Mutating a helical minibinder against a cyclophilin-like domain

The site on this cyclophilin-like domain-containing protein from Intestinibaculum porci is built largely of strands and loops, with aromatic and aliphatic side chains lying among charged ones. A binder has to cover the nonpolar surface while leaving those charges either paired or exposed to water.

Target sequence: MKAIIAGKEISISLYQTATAENLMRVLPTGLDFHAFAHEYRAMGRHALNVAHVPMTSKLAKNSLYYDDRLEALCLMKDDVDITPEKRTCLARLSAEDVASLDGLEQFYVYLDNDEE

Starting binder, a 74-residue minibinder: SAAEARRVRQDFRTIRTILAAARRASRRGDRRRVARYLDAAERALESARSRGVRDRDLLREVREAIEEIRRMLQ

Computed backbone of the complex, before any changes:
Amino acid sequence: MKAIIAGKEISISLYQTATAENLMRVLPTGLDFHAFAHEYRAMGRHALNVAHVPMTSKLAKNSLYYDDRLEALCLMKDDVDITPEKRTCLARLSAEDVASLDGLEQFYVYLDNDEE
Amino acid sequence: SAAEARRVRQDFRTIRTILAAARRASRRGDRRRVARYLDAAERALESARSRGVRDRDLLREVREAIEEIRRMLQ
């Protein structure tokens, strides 16, 4: 998956889960992310299916999750335990790419399929 | 400020990238993808405006390009 995150072009390798495949089917899309204490969050315009995918309450820093309760994409700034809530992991980003977002309160993300 | 100017350049580069993809999809006749690209471009424009971008010439350029591509679909 190709992304432009706050104006920076990044290639994101999605896990091969049903939720990640669901995301690929709604591309191209654009989302506005806002900074929270432990994550950057974008309320999705697309309800993704989380049936029969791995779910976890222990979230890893620099990883992108989908939260089906919030209908949101969540990029983690920190390791967080959200028990009893759960999310499904979509990808891991590099520490450098996520650190480059430090200090931003809001940014636009464009997601697309790889260019043919 | 220098930081604001950099963010404005990044915003419009992102929008131009989306619109270039929309034009390629239009040339292929892919109406569904064109609609998605134009929606993404409009959201990028609104995101930039909500962060304080006020360059009237750049905003007008983007709106005209979006409208041009929409007319190509009709």

All structures and binding effects described here come from computation, and none has been measured. The binder meets the target through its first and second helices. Each mutant is compared with the reference, the best design so far, which is initially the starting binder.

Methionine in place of Arg24, glutamate in place of Asp39 and aspartate in place of Ala44 greatly reduce predicted binding. No reliable pose emerges. In the reference, Asp39 pairs with the target's Arg45 and Ala44 rests on its Tyr108. A carboxylate against that ring would be costly to strip of water, although the three mutations cannot be separated.

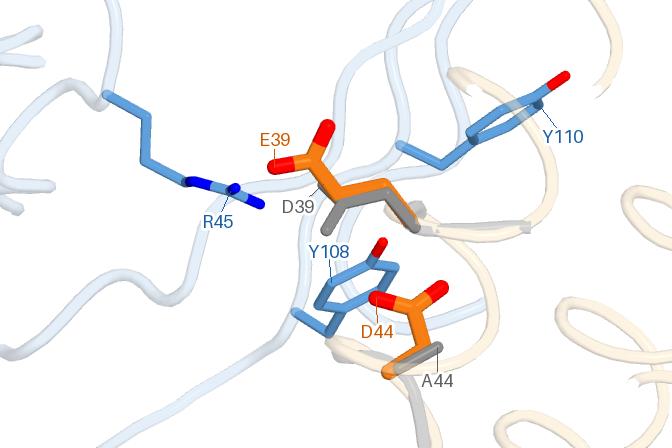
Asp44 and Glu39 overlaid on the reference pose near target Arg45, Tyr108 and Tyr110, with old side chains gray, new ones orange and target residues blue. Here and below, any dashes link polar atoms that lie close in one sampled model; a bond that most other predictions lack is treated as absent in the text.

With asparagine in place of both Arg28 and Arg43, predicted binding is much weaker. Position 28, on the first helix, makes no steady contact either way. Arg43, on the second, hydrogen-bonds to the target's Gly30 backbone and lies against its Arg45, whereas the shorter asparagine only grazes target Tyr108. The binder shifts and loses its salt bridge from Arg33 to target Asp112.

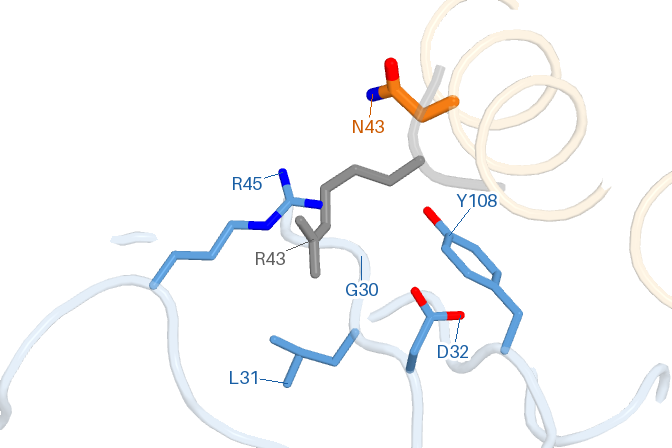
Asparagine in place of Arg43, near target Gly30, Asp32, Arg45 and Tyr108.

Arginine in place of Asp30 and alanine in place of Ser47 are strongly disfavored by the calculation. The new loop arginine pairs with the target's Glu116, but alanine has no hydroxyl to keep Ser47's hydrogen bond to target Asp32. The pose moves, taking the binder's Thr14 off target Ile4 and Tyr108. A new salt bridge evidently need not make up for an altered fit.

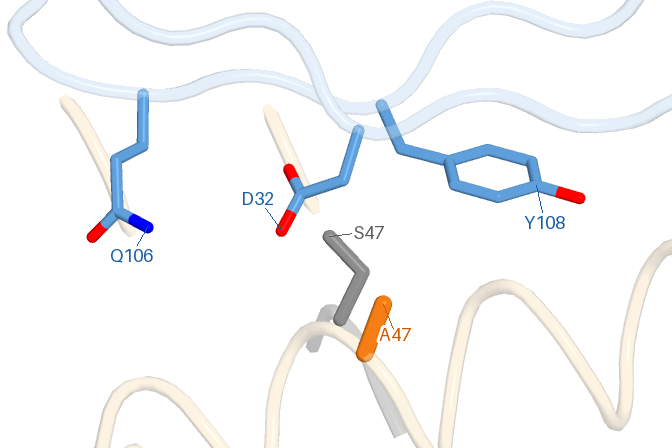
Alanine in place of Ser47, beside target Asp32, Gln106 and Tyr108.

Lysine in place of Asp39, alone, makes the design far less likely to bind, by the model. The complex has no dependable pose. The mutation puts a positive charge where an acid paired with the target's Arg45, already close to the binder's Arg43, so repulsion is a likely cause.

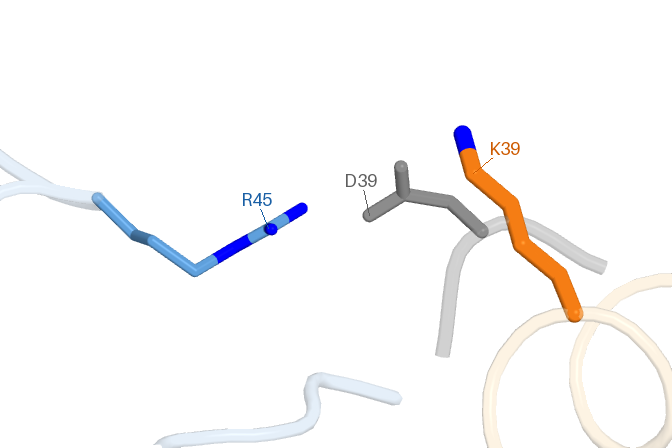
Lysine in place of Asp39, with target Arg45.

Valine in place of Arg36 and lysine in place of Arg43 are expected to hurt badly. Arg36 reaches from the second helix to hydrogen-bond with the backbone of target Arg25 and Leu27, which a valine side chain cannot do. Lys43 keeps its charge but only brushes target Tyr108, and the binder's Asp39 loses its salt bridge. Arginine's reach and multiple donors may matter more here than charge alone.

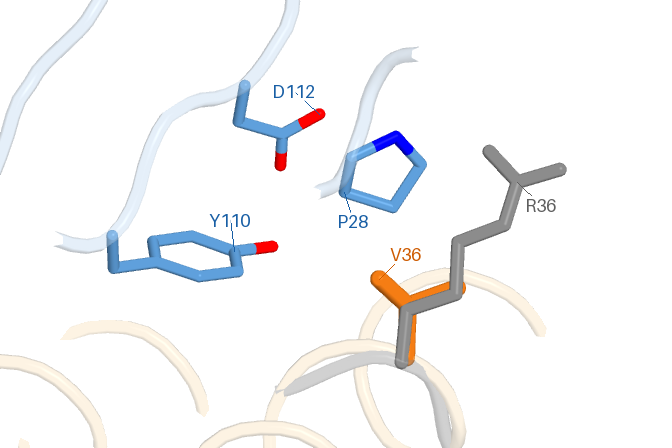
Valine in place of Arg36 near target Pro28, Tyr110 and Asp112, with the old binder overlaid on the new pose.

Predicted binding falls steeply with lysine in place of Arg33, glutamate in place of Arg43 and aspartate in place of Ala44. Glutamate might seem a natural partner for the target's Arg45, but the model finds no convincing pose. The mutant also alters the residue paired with target Asp112 and again brings an acid to the site beside target Tyr108, so the blame cannot be assigned.

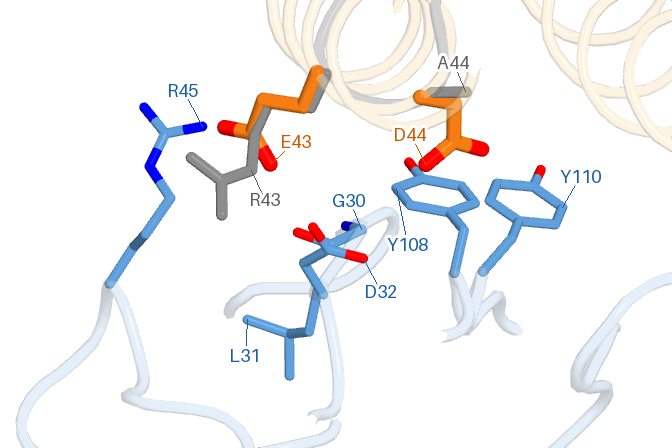
Glu43 and Asp44 overlaid on the reference pose, near target Gly30, Asp32, Arg45 and Tyr108.

The calculation heavily disfavors glutamine in place of Ile18 together with proline in place of Ala44. The original residues contact the target's Tyr110 and Tyr108 respectively, and the mutant has no trustworthy pose. Glutamine makes a nonpolar contact polar, while proline tends to disrupt a helix. Either could be enough.

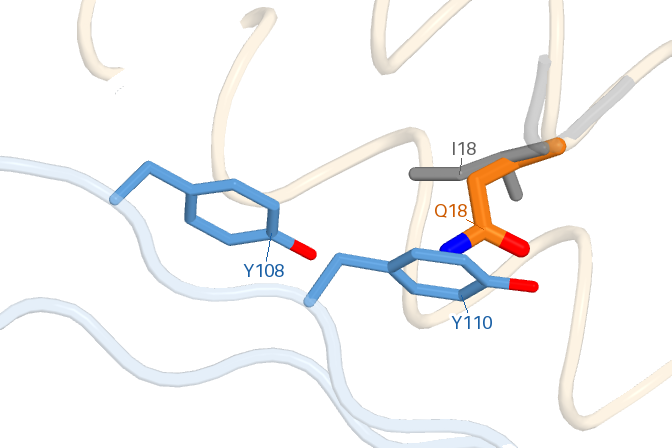
Glutamine in place of Ile18, overlaid on the reference pose by target Tyr108 and Tyr110.

Arginine in place of Tyr37, leucine in place of Ala40 and lysine in place of Arg51 leave predicted binding much weaker. Each looks productive locally: Arg37 pairs with target Asp112, Leu40 touches target Pro28, Thr29 and Tyr110, and Lys51 pairs with target Asp32. However, the binder's Arg33 loses Asp112, and the backbone hydrogen bond from position 40 to target Tyr108 disappears. Leucine may be too bulky for so close an approach.

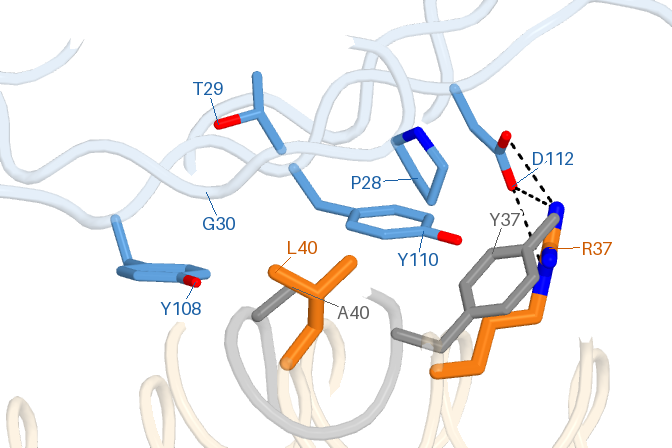
Leu40 and Arg37 among target Pro28, Thr29, Tyr108, Tyr110 and Asp112.

With lysine in place of Arg24, predicted binding is essentially unchanged. Neither side chain makes steady contact with the target from this first-helix position, and the charge is conserved. The reference keeps its arginine.

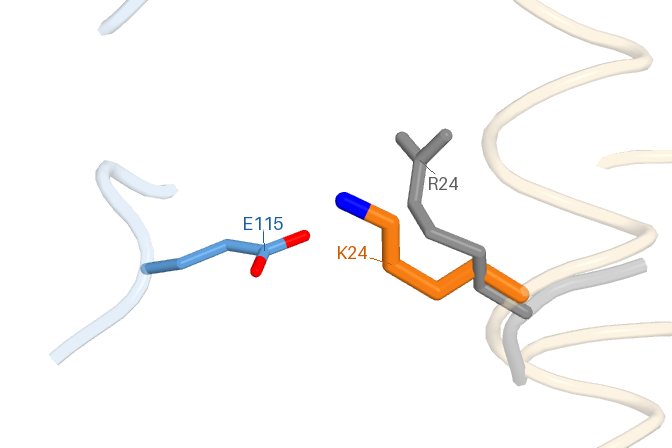
Lysine in place of Arg24, with target Glu115.

Glutamate in place of Arg13 leaves predicted binding about the same. The arginine only skims the target's Gly7 and the glutamate has no lasting contact, which probably explains why a charge reversal is tolerated. The mutation is not kept.

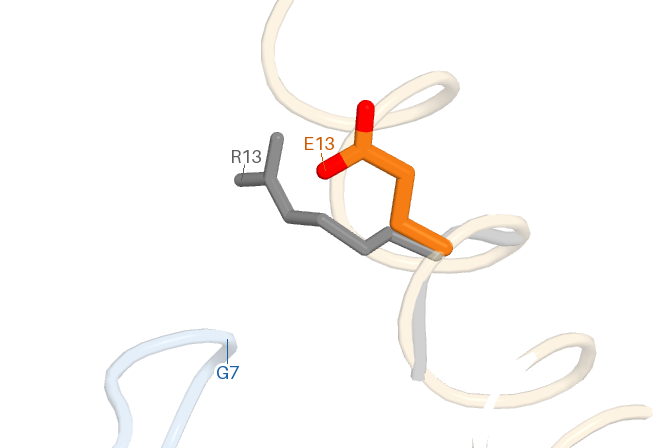
Glutamate in place of Arg13, near target Gly7.

A mutant with phenylalanine in place of Tyr37 and methionine in place of Arg51 is far less likely to bind, by the model. It settles into no reliable pose. Tyr37 lies on the target's Pro28 and hydrogen-bonds to its Asp112, and phenylalanine retains the ring without the hydroxyl. That loss is a plausible cause, but Arg51, which lies against target Gln106, changes too.

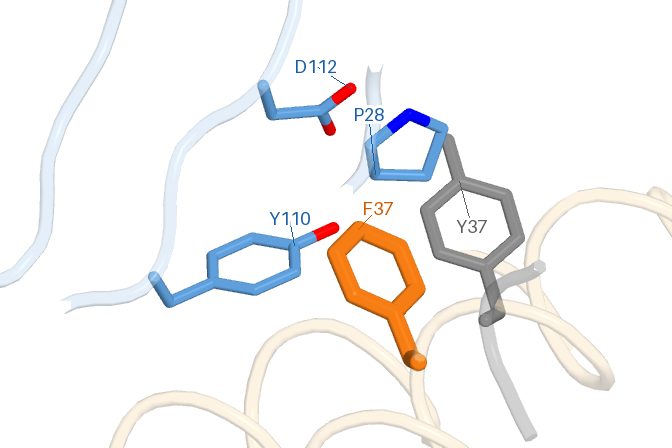
Phenylalanine in place of Tyr37, by target Pro28, Tyr110 and Asp112.

Isoleucine in place of Thr17 sharply reduces predicted binding. Both residues sit against the target's Ile4, and the binder's Ala40 even gains contact with target Tyr110. The contacts do not explain the loss.

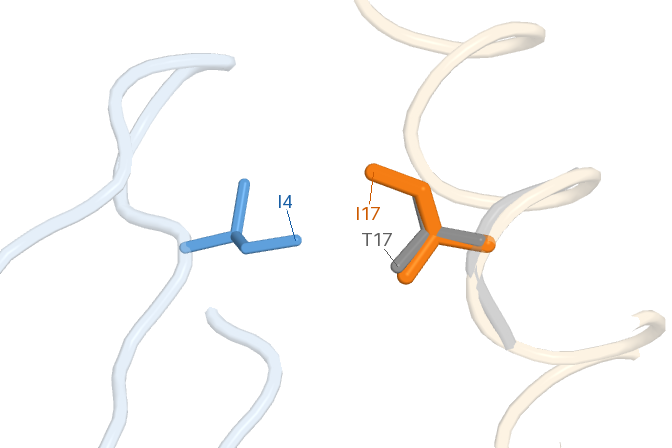
Isoleucine in place of Thr17, against target Ile4.

Aspartate in place of Gln10, serine in place of Thr14 and valine in place of Thr17 are expected to hurt considerably. No dependable pose is found. All three lie on the first helix, where Gln10 grazes target Ala6 and Gly7, Thr14 touches target Ile4 and Tyr108, and Thr17 also meets Ile4. Losing the Thr14 methyl or adding an acid could weaken this patch.

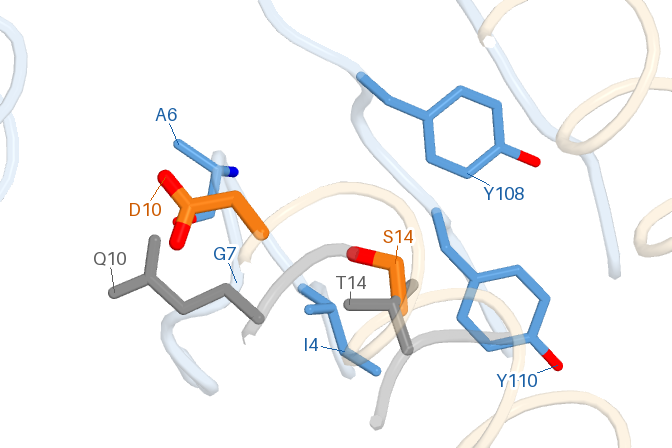
Ser14 and Asp10 near target Ile4, Ala6, Gly7 and Tyr108.

Valine in place of Thr17 and phenylalanine in place of Ala44 improve predicted binding, and this mutant becomes the reference. Valine is a nonpolar match for threonine's shape and keeps the contact with target Ile4, without isoleucine's extra carbon. Phe44 offers the target's Tyr108 a broad aromatic surface, and the binder's Ile18 now reaches that tyrosine too. Better nonpolar coverage is a reasonable inference, though neither mutation is tested alone.

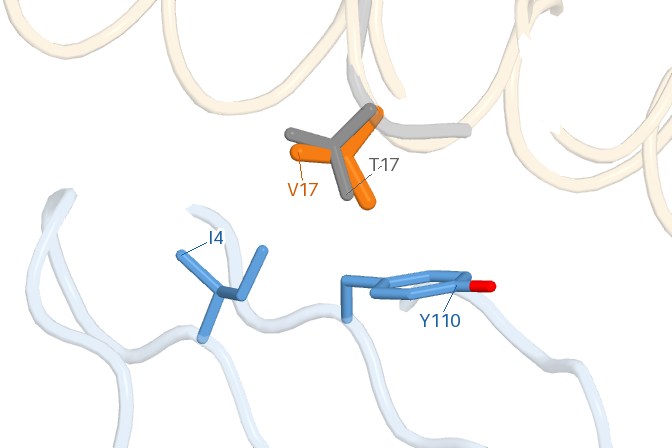
Valine in place of Thr17, near target Ile4 and Tyr110.

Against this reference, leucine in place of Ile18, tyrosine in place of Arg33 and aspartate in place of Phe44 make predicted binding much weaker. The pose is left uncertain. The mutations reshape a contact with both target tyrosines, remove the charge paired with target Asp112 and exchange the ring on target Tyr108 for an acid. Every mutant carrying Asp44 has fared this way, always alongside other mutations.

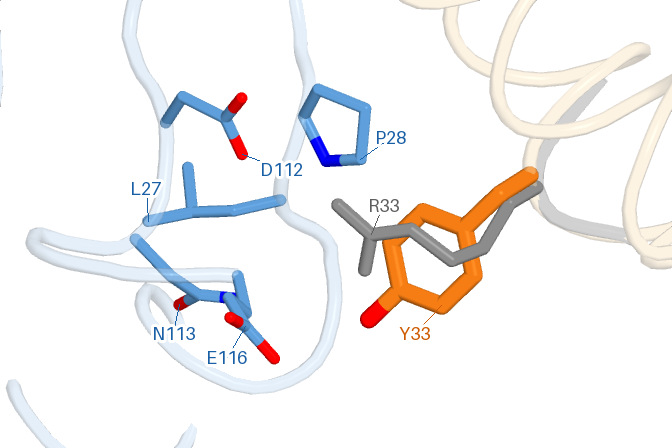
Tyrosine in place of Arg33, overlaid on the reference pose near target Pro28, Asp112 and Asn113.

Threonine in place of Val8, glycine in place of Ala21 and glutamate in place of Arg54 are favored by the calculation, and all are carried forward. None of the new residues steadily touches the target, and of the old ones only Ala21 grazed its Tyr110. Elsewhere, the binder's Val17 gains Tyr110 and its Arg28 pairs with target Glu116, though its Arg24 nears the like charge of target Lys2. Removing the Ala21 methyl may let the first helix settle closer.

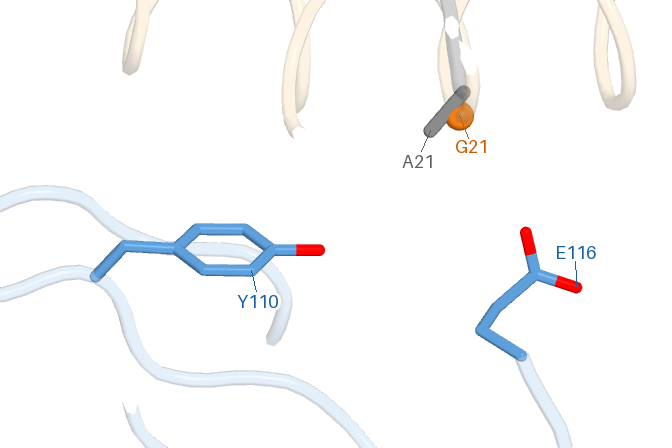
Glycine in place of Ala21, near target Tyr110 and Glu116.

With alanine in place of Leu19, predicted binding is stronger, and the mutant takes over as the reference. Position 19 has no steady target contact before or after, so the effect is presumably indirect, perhaps through helix packing. The binder's Arg24 gains a salt bridge to target Asp114 and its Arg33 meets target Pro28, while its Thr14 leaves target Ile4 and its Arg28 leaves target Glu116.

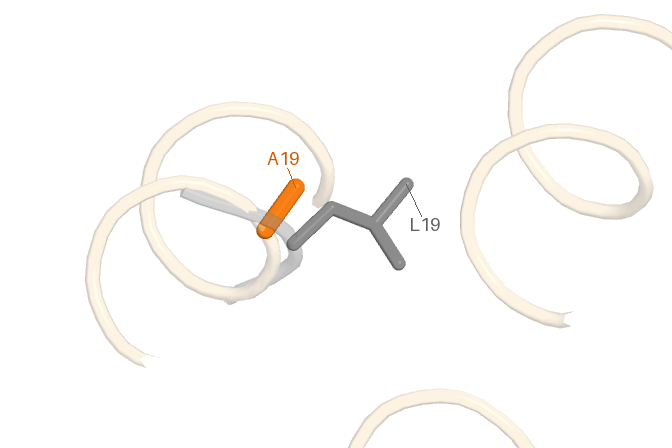
Alanine in place of Leu19, with no target residue close enough to draw.

Glycine in place of Ala40 brings a large drop in predicted binding. The backbone hydrogen bond to target Tyr108 survives, but the binder's Val17 loses target Tyr110 and its Ile18 loses Tyr108. Glycine may loosen the second helix or leave a small void. Together with the earlier leucine mutant, this suggests a position sized for alanine.

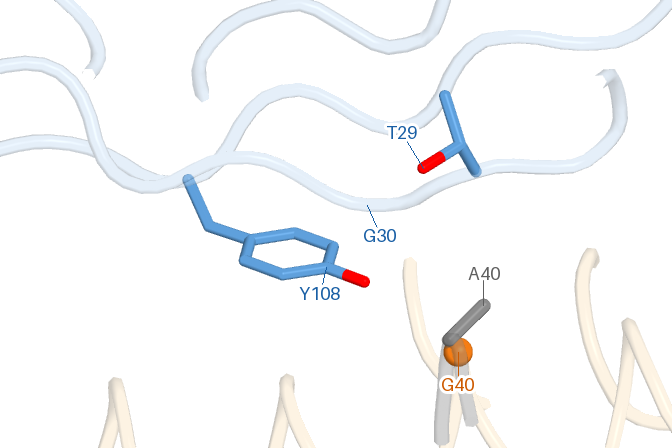
Glycine in place of Ala40, by target Thr29, Gly30 and Tyr108.

Tyrosine in place of Arg43 and leucine in place of Phe44 are strongly disfavored by the calculation. Tyr43 trades contact with target Arg45 for a hydrogen bond to target Asp32 and contact with target Tyr108, which Leu44 still touches. Yet the binder shifts, and its Val17 and Ile18 lose the same tyrosine contacts as in the previous mutant. Local gains seem to come at the first helix's expense.

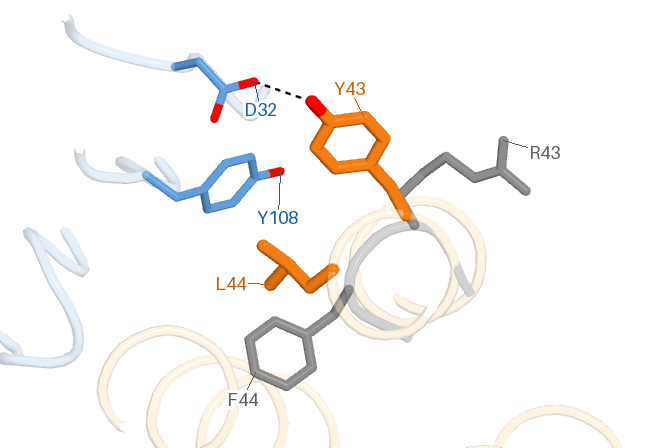
Tyr43 and Leu44 near target Asp32 and Tyr108, with the old binder overlaid on the new pose.

The best design overall is the Ala19 mutant, which also carries Thr8, Val17, Gly21, Phe44 and Glu54. Its predicted binding is far stronger than that of the starting binder, and its modelled interface is confident.

Final sequence: SAAEARRTRQDFRTIRVIAAGARRASRRGDRRRVARYLDAAERFLESARSRGVEDRDLLREVREAIEEIRRMLQ

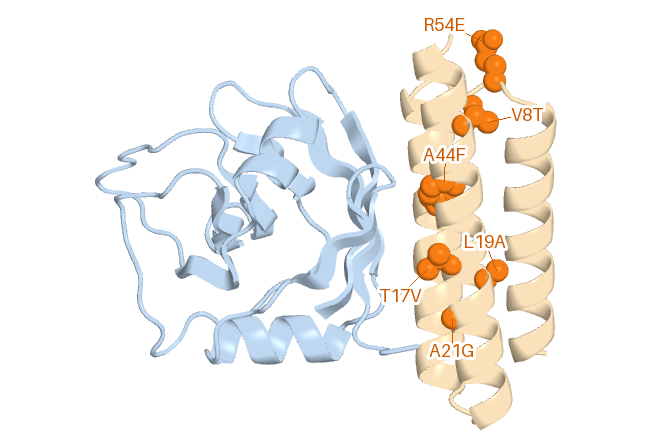
The final complex, with the target pale blue, the binder pale orange and side chains that differ from the start shown as orange spheres.

The predictions favor a binder that covers the target's Ile4, Tyr108 and Tyr110 with closely fitted, largely nonpolar side chains: Thr14, Val17, Ile18 and Phe44, with a small Ala40 where the backbone approaches Tyr108. They also favor alanine over leucine at binder position 19, away from the interface.

Around that center, the favored design sets Asp39 against target Arg45, Arg33 and Tyr37 against target Asp112, and Ser47 against target Asp32. Its Arg36 bonds to the target backbone, and its Arg43 stays despite the neighboring positive charge. Many of these preferences rest on combined mutations. The clearest things to avoid, by the model, are lysine at binder position 39, isoleucine at 17 and glycine at 40. Aspartate at 44 and any replacement of Arg43 are also suspect, as are new contacts that come with a displaced pose.